Biochemist: The target is the bacterial hydrogenase assembly protein HypC: MCLAIPAKIININKNIAEVESLGVKKEIDISLTPDVKKGNFVIVHAGFAIQIIDKEDAVSIQNYWKEYLDEK

The starting design is a 94-residue minibinder: SHPLSPREQEKLKFQLYNYYNVYITLKAILIRLKKRKIELEAAEEDNDEEIKEVEELIEKVKEMLEDTEEMMDEIMEKLEKHGLKPPPPPVRYL

Predicted structure:
Amino acid sequence: MCLAIPAKIININKNIAEVESLGVKKEIDISLTPDVKKGNFVIVHAGFAIQIIDKEDAVSIQNYWKEYLDEK
Amino acid sequence: SHPLSPREQEKLKFQLYNYYNVYITLKAILIRLKKRKIELEAAEEDNDEEIKEVEELIEKVKEMLEDTEEMMDEIMEKLEKHGLKPPPPPVRYL
Repeated sequence: MCLAIPAKIININKNIAEVESLGVKKEIDISLTPDVKKGNFVIVHAGFAIQIIDKEDAVSIQNYWKEYLDEK
Repeated sequence: SHPLSPREQEKLKFQLYNYYNVYITLKAILIRLKKRKIELEAAEEDNDEEIKEVEELIEKVKEMLEDTEEMMDEIMEKLEKHGLKPPPPPVRYL
């Protein structure tokens, strides 16, 4: 089950966005967040952007996830 | 049975809070989509294609809510199995 991890919107084409999250690029569906724009940060769940968040919150959440996802 | 380490306990609680937030957010999205569908149905314009698209999104969000509920239940059960109380959900993030 993929956890809700923040991602930055790099590019948008219709209902699909290229995002970057934790150094990895992927595509997500933005149909649930129609107001999203390039450069926004979003919470991603199940391949969808579900919430637009500000940059400071995105960085804080990403750092939190790195701590818990790093199994070294 | 294995006791949970402090780190494992904190990881489960963090995951549970994450799913609580996802659940609340998805519920709000579902409400918005249902309202949008009603607006499209009430409009004089022919919106059949957009209504169909919104209906598909509604069904997807319902599926995501069910999956999220199941994950929350699984984590809560694991915490309770080890004698721990699951933390309460955030009261509101919406």

How does it sit?

Structural biologist: Two helices meet HypC. On the first, Phe14 lies against target Tyr64 and Trp65, while Val22, Thr25 and Ile29 surround target Ile50. On the second, Leu57 and Val61 touch target Leu32, and Met64 reaches target His45, Ala46 and Phe48. All structures and binding effects here are computed and would need confirming by experiment.

Biochemist: What happens with asparagine 18 to isoleucine and arginine 32 to isoleucine?

Structural biologist: Predicted affinity is much lower. In the first helix, Ile18 settles against target Tyr64 and Trp65, but Arg32's hydrogen bond to the backbone of target Leu32 disappears. Packing on target Leu3 also recedes, despite new hydrogen bonds elsewhere.

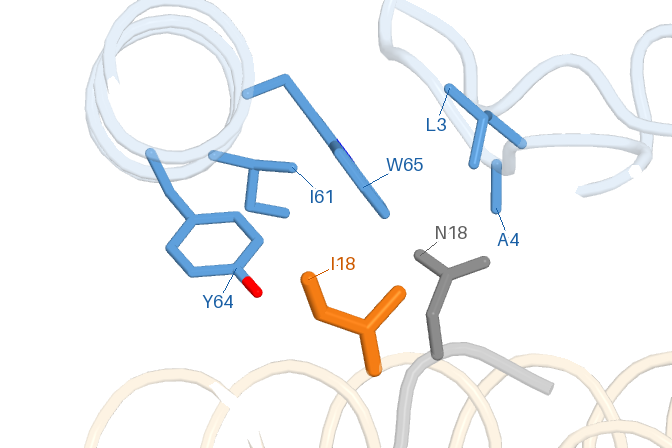
Asparagine 18 to isoleucine near target Tyr64 and Trp65, with the old side chain gray, the new orange and the target blue. Only one of the repeated predictions is pictured each time, with dashes for its possible hydrogen bonds; a bond that most other predictions lack is treated as absent in the text.

Biochemist: And asparagine 18 to isoleucine with arginine 32 to leucine?

Structural biologist: This is also predicted to bind far more weakly. Ile18 only grazes target Ala4 and Ile61, position 32 loses its hydrogen bond, and Gln15 leaves target Leu3. Neither trial separates its mutations' effects.

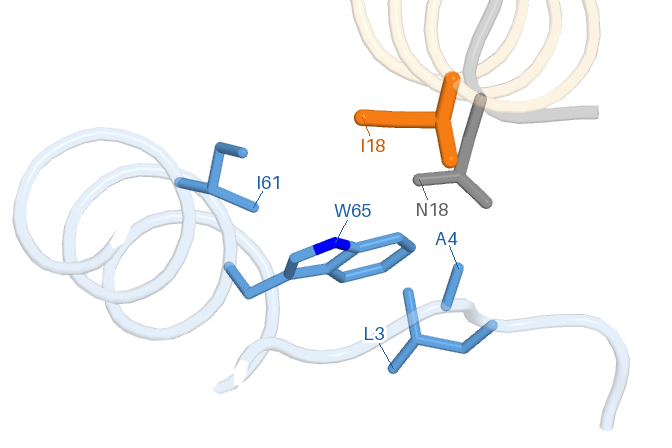
Asparagine 18 to isoleucine near target Ala4 and Ile61.

Biochemist: What about leucine 57 to glutamate?

Structural biologist: It is predicted to be strongly deleterious. Leu57 rests on target Ser31 and Leu32, whereas the variant cannot be placed reliably. A charge probably suits that partly greasy patch poorly.

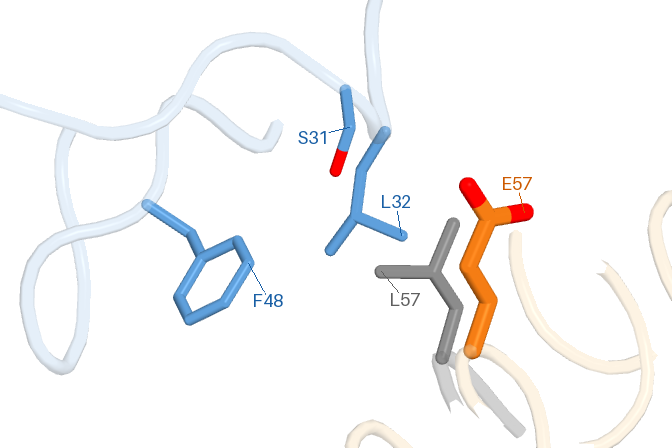
Leucine 57 to glutamate beside target Ser31 and Leu32.

Biochemist: Tyrosine 19 to glutamine, with leucine 57 to phenylalanine?

Structural biologist: Predicted affinity is lower. Phe57 keeps leucine's partners, but positions 19 and 15 lose target Leu3, and Ile29 loses target Leu32. Either mutation could be responsible.

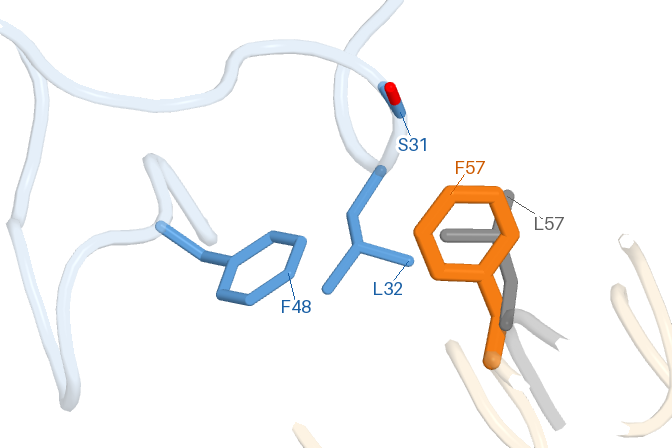
Leucine 57 to phenylalanine beside target Ser31 and Leu32.

Biochemist: How does threonine 25 to aspartate fare?

Structural biologist: The design is predicted to bind more weakly. This side chain trades target Ile50 for Gln51, plausibly because a carboxylate is a poor partner for isoleucine.

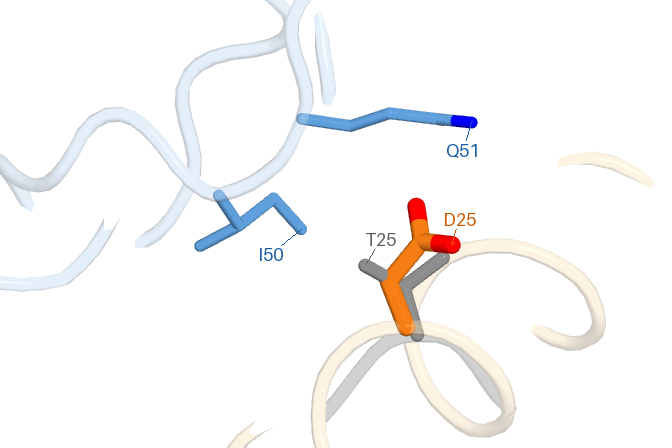
Threonine 25 to aspartate near target Ile50 and Gln51.

Biochemist: Arginine 32 to alanine, plus valine 61 to lysine?

Structural biologist: Predicted affinity is far lower. Both original residues contact target Leu32, and no dependable binding arrangement emerges for the variant. Lysine's charge beside that leucine may contribute.

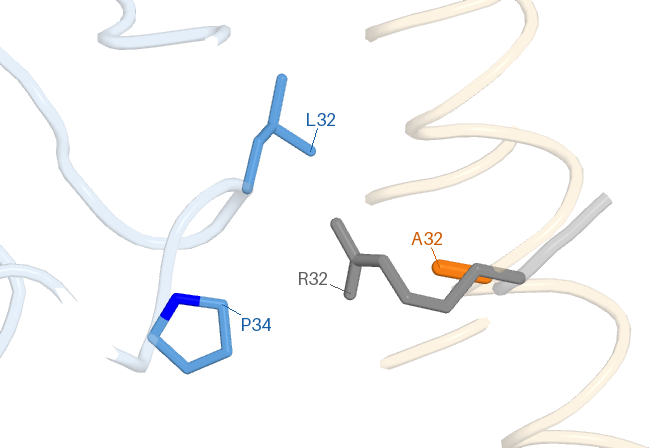
Arginine 32 to alanine, overlaid on the earlier pose, near target Leu32 and Pro34.

Biochemist: And valine 22 to threonine with arginine 32 to phenylalanine?

Structural biologist: The pair is predicted to be very deleterious. Threonine introduces a hydroxyl where valine touches target His45 and Ile50, and phenylalanine cannot reproduce arginine's hydrogen bond. The new pose is too uncertain to explain the loss.

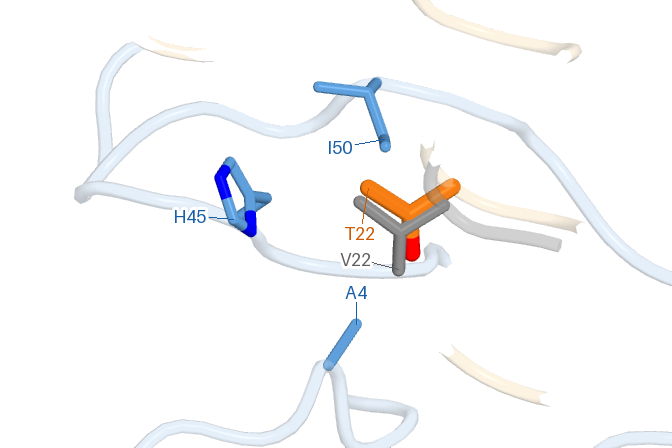
Valine 22 to threonine near target His45 and Ile50.

Biochemist: What does threonine 25 to isoleucine do?

Structural biologist: Predicted affinity is higher, and this replaces the starting design as the running best. Ile25 retains target Ile50 and adds Gln51. Given the aspartate result, this site appears to prefer a hydrophobic side chain spanning both.

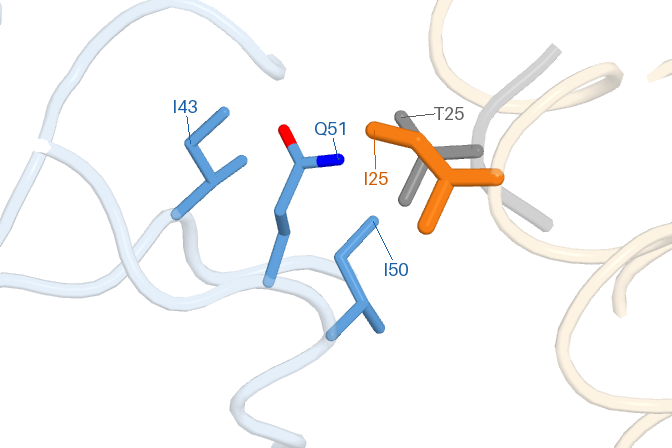
Threonine 25 to isoleucine near target Ile50 and Gln51.

Biochemist: Leucine 33 to tyrosine, with methionine 64 to glutamine?

Structural biologist: That is predicted to bind much more weakly than the running best. Beforehand, Leu33 skims target Leu32 and Met64 lies against target Ala46 and Phe48; afterwards, the placement is unreliable. Added bulk at 33 or polarity at 64 could be the cause.

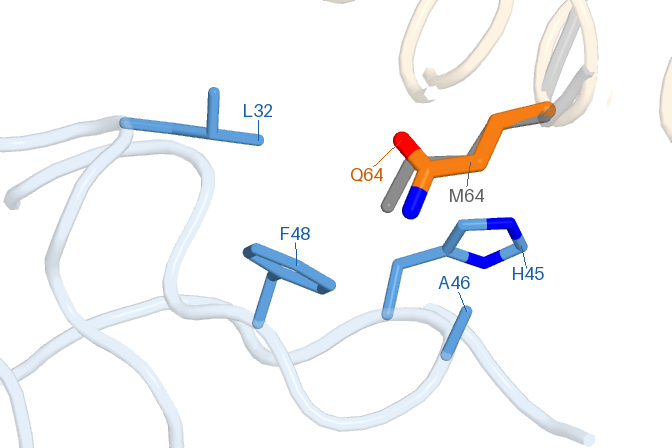
Methionine 64 to glutamine, overlaid on the earlier pose, near target Ala46 and Phe48.

Biochemist: How about tyrosine 19 to methionine?

Structural biologist: It is predicted to be neutral, so tyrosine stays. Here Tyr19 only brushes target Met1, while Met19 nestles against target Leu3, and Lys11 gains a salt bridge to target Glu71. These contacts bring no evident advantage.

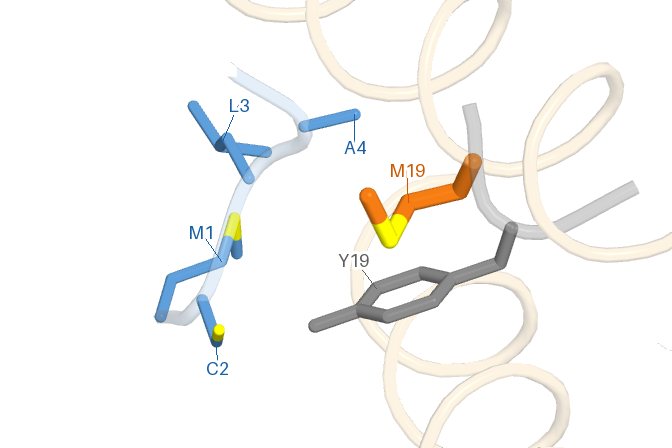
Tyrosine 19 to methionine near target Met1 and Leu3.

Biochemist: Leucine 57 to alanine together with methionine 64 to lysine?

Structural biologist: Predicted affinity is much lower, with no trustworthy pose. Alanine offers less surface to target Ser31 and Leu32, and lysine brings charge toward target Ala46 and Phe48, so the second helix probably loses hydrophobic packing.

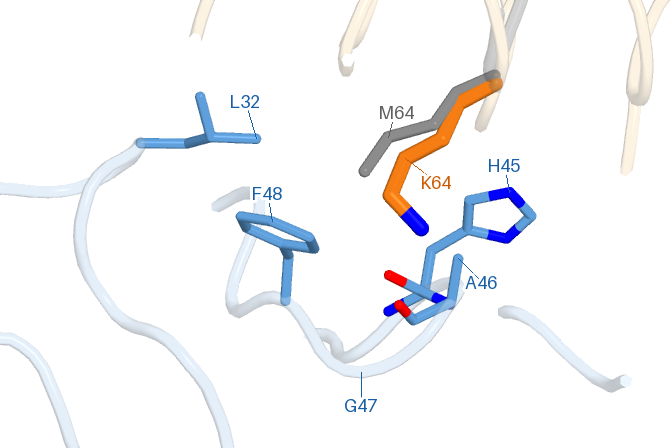
Methionine 64 to lysine, overlaid on the earlier pose, near target Ala46 and Phe48.

Biochemist: What about leucine 65 to methionine and threonine 68 to aspartate?

Structural biologist: The pair is predicted to be beneficial, and both join the running best. Thr68 hardly reaches target His45, whereas Asp68 hydrogen-bonds to it, and Phe14 gains target Tyr68. Position 65 has no lasting target contact either way, so the carboxylate is the likelier contributor, though it is not isolated.

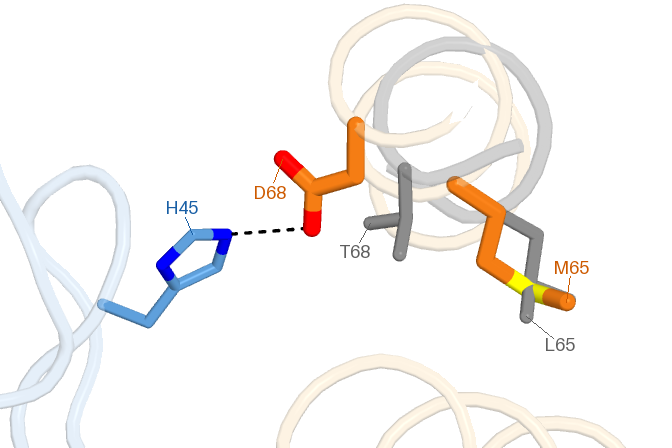
Threonine 68 to aspartate and leucine 65 to methionine, with target His45.

Biochemist: Phenylalanine 14 to tyrosine, plus isoleucine 25 to aspartate?

Structural biologist: This variant is predicted to bind more weakly. Tyr14 keeps target Tyr64 and Trp65 but loses Tyr68. Asp25 again gives up target Ile50, so the tyrosine need not be at fault.

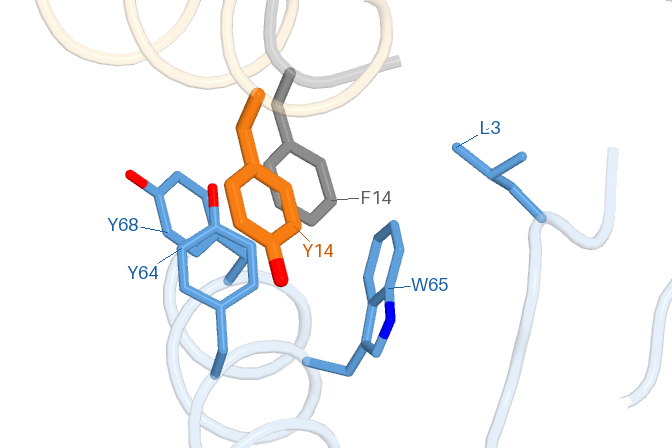
Phenylalanine 14 to tyrosine among target Tyr64, Trp65 and Tyr68.

Biochemist: And glutamine 15 to phenylalanine?

Structural biologist: Predicted affinity is essentially unchanged, and glutamine remains. Gln15 touches target Met1, while the larger ring also covers target Leu3 and Trp65. The contacts do not explain why this fails to help.

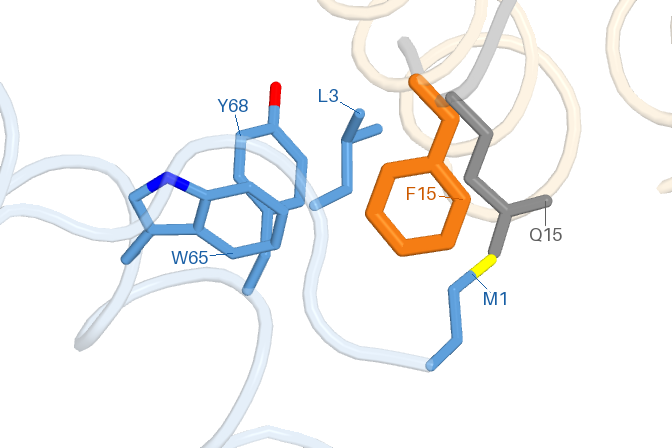
Glutamine 15 to phenylalanine near target Met1, Leu3 and Trp65.

Biochemist: Valine 22 to alanine, with methionine 71 to glutamate?

Structural biologist: The design is predicted to bind more tightly, and both mutations carry forward. Ala22 keeps target His45 but loses Ile50, and binder Glu71 retains little of methionine's contact with target Met1. However, Gln15 now hydrogen-bonds to target Tyr68, and Asn18 meets target Leu3. Perhaps the smaller alanine lets the helix settle differently, but either mutation could matter.

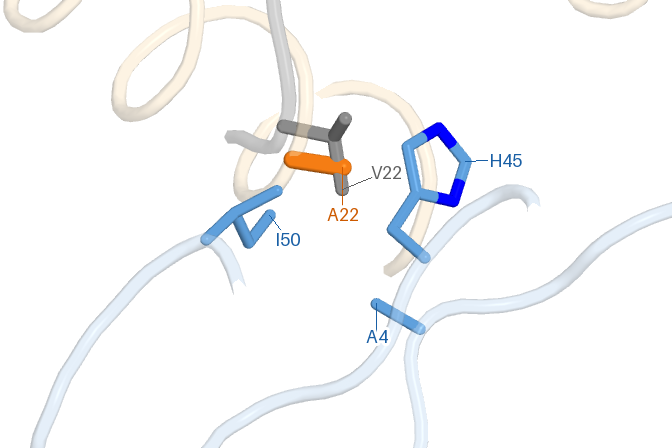
Valine 22 to alanine near target Ala4, His45 and Ile50.

Biochemist: What of arginine 32 to methionine and valine 61 to asparagine?

Structural biologist: Together they are predicted to be strongly deleterious. Met32 lacks the hydrogen bond to target Leu32, and polar Asn61 scarcely reaches that leucine, suggesting a cost for losing valine's hydrophobic contact.

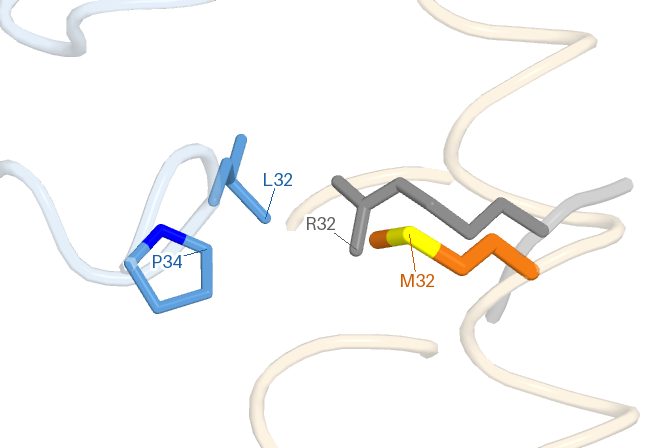
Arginine 32 to methionine near target Leu32 and Pro34.

Biochemist: And arginine 32 to aspartate with glutamate 71 to arginine?

Structural biologist: Predicted affinity is about the same, so the running best stands. The hydrogen bond to target Leu32 and the faint contact with target Met1 both go, with no steady replacements. Arg32 therefore seems dispensable here, unless Arg71 somehow compensates, and earlier losses cannot simply be assigned to it.

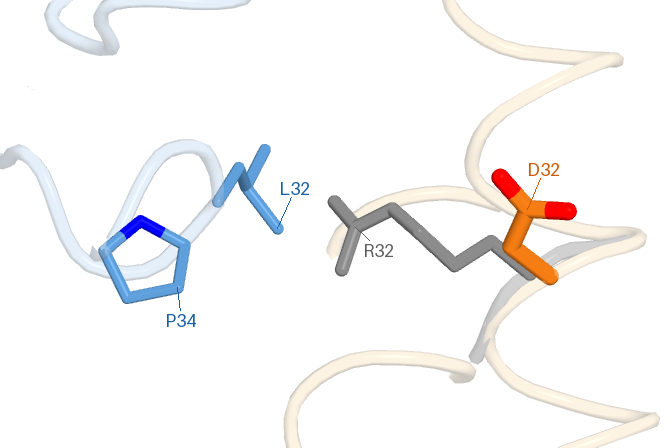
Arginine 32 to aspartate near target Leu32 and Pro34.

Biochemist: Which design is best overall?

Structural biologist: The one carrying Ala22, Ile25, Met65, Asp68 and Glu71: SHPLSPREQEKLKFQLYNYYNAYIILKAILIRLKKRKIELEAAEEDNDEEIKEVEELIEKVKEMMEDDEEEMDEIMEKLEKHGLKPPPPPVRYL

Its predicted affinity is much higher than the starting design's, and its interface is modelled with confidence.

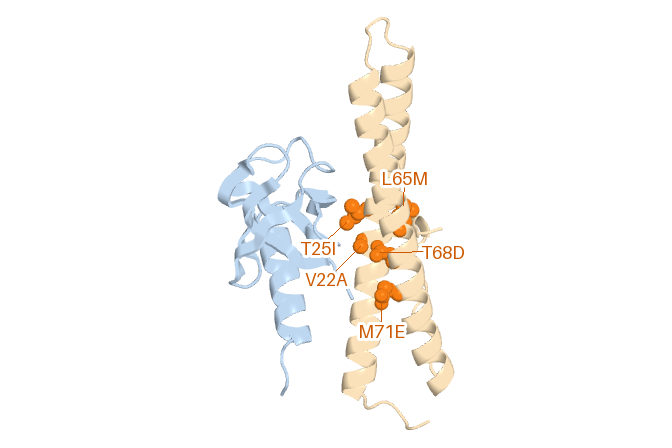
The final complex, with the target pale blue, the binder pale orange and side chains differing from the start as orange spheres.

Biochemist: So what does this target want from a binder?

Structural biologist: The predictions favor hydrophobic packing supported by hydrogen bonds. In the first helix, Ile25 and Ile29 cover target Ile50, with Ile25 the only improvement traced to a single mutation. Aromatic Phe14 meets target Tyr64, Trp65 and Tyr68. In the second helix, nonpolar Leu57, Val61 and Met64 cover the patch around target Leu32 and Phe48.

Among the polar contacts, Asp68 bonds to target His45, Gln15 to target Tyr68, and Asn18, Tyr19 and Arg32 to the target backbone. Aspartate at 68 and a small residue at 22 are favored, although each comes from a paired change.

The predictions argue against aspartate at 25 and glutamate at 57 and, less directly, against charged or polar residues at 61 and 64, or isoleucine at 18. Extra hydrophobic contact at 15 or 19 brings no predicted gain.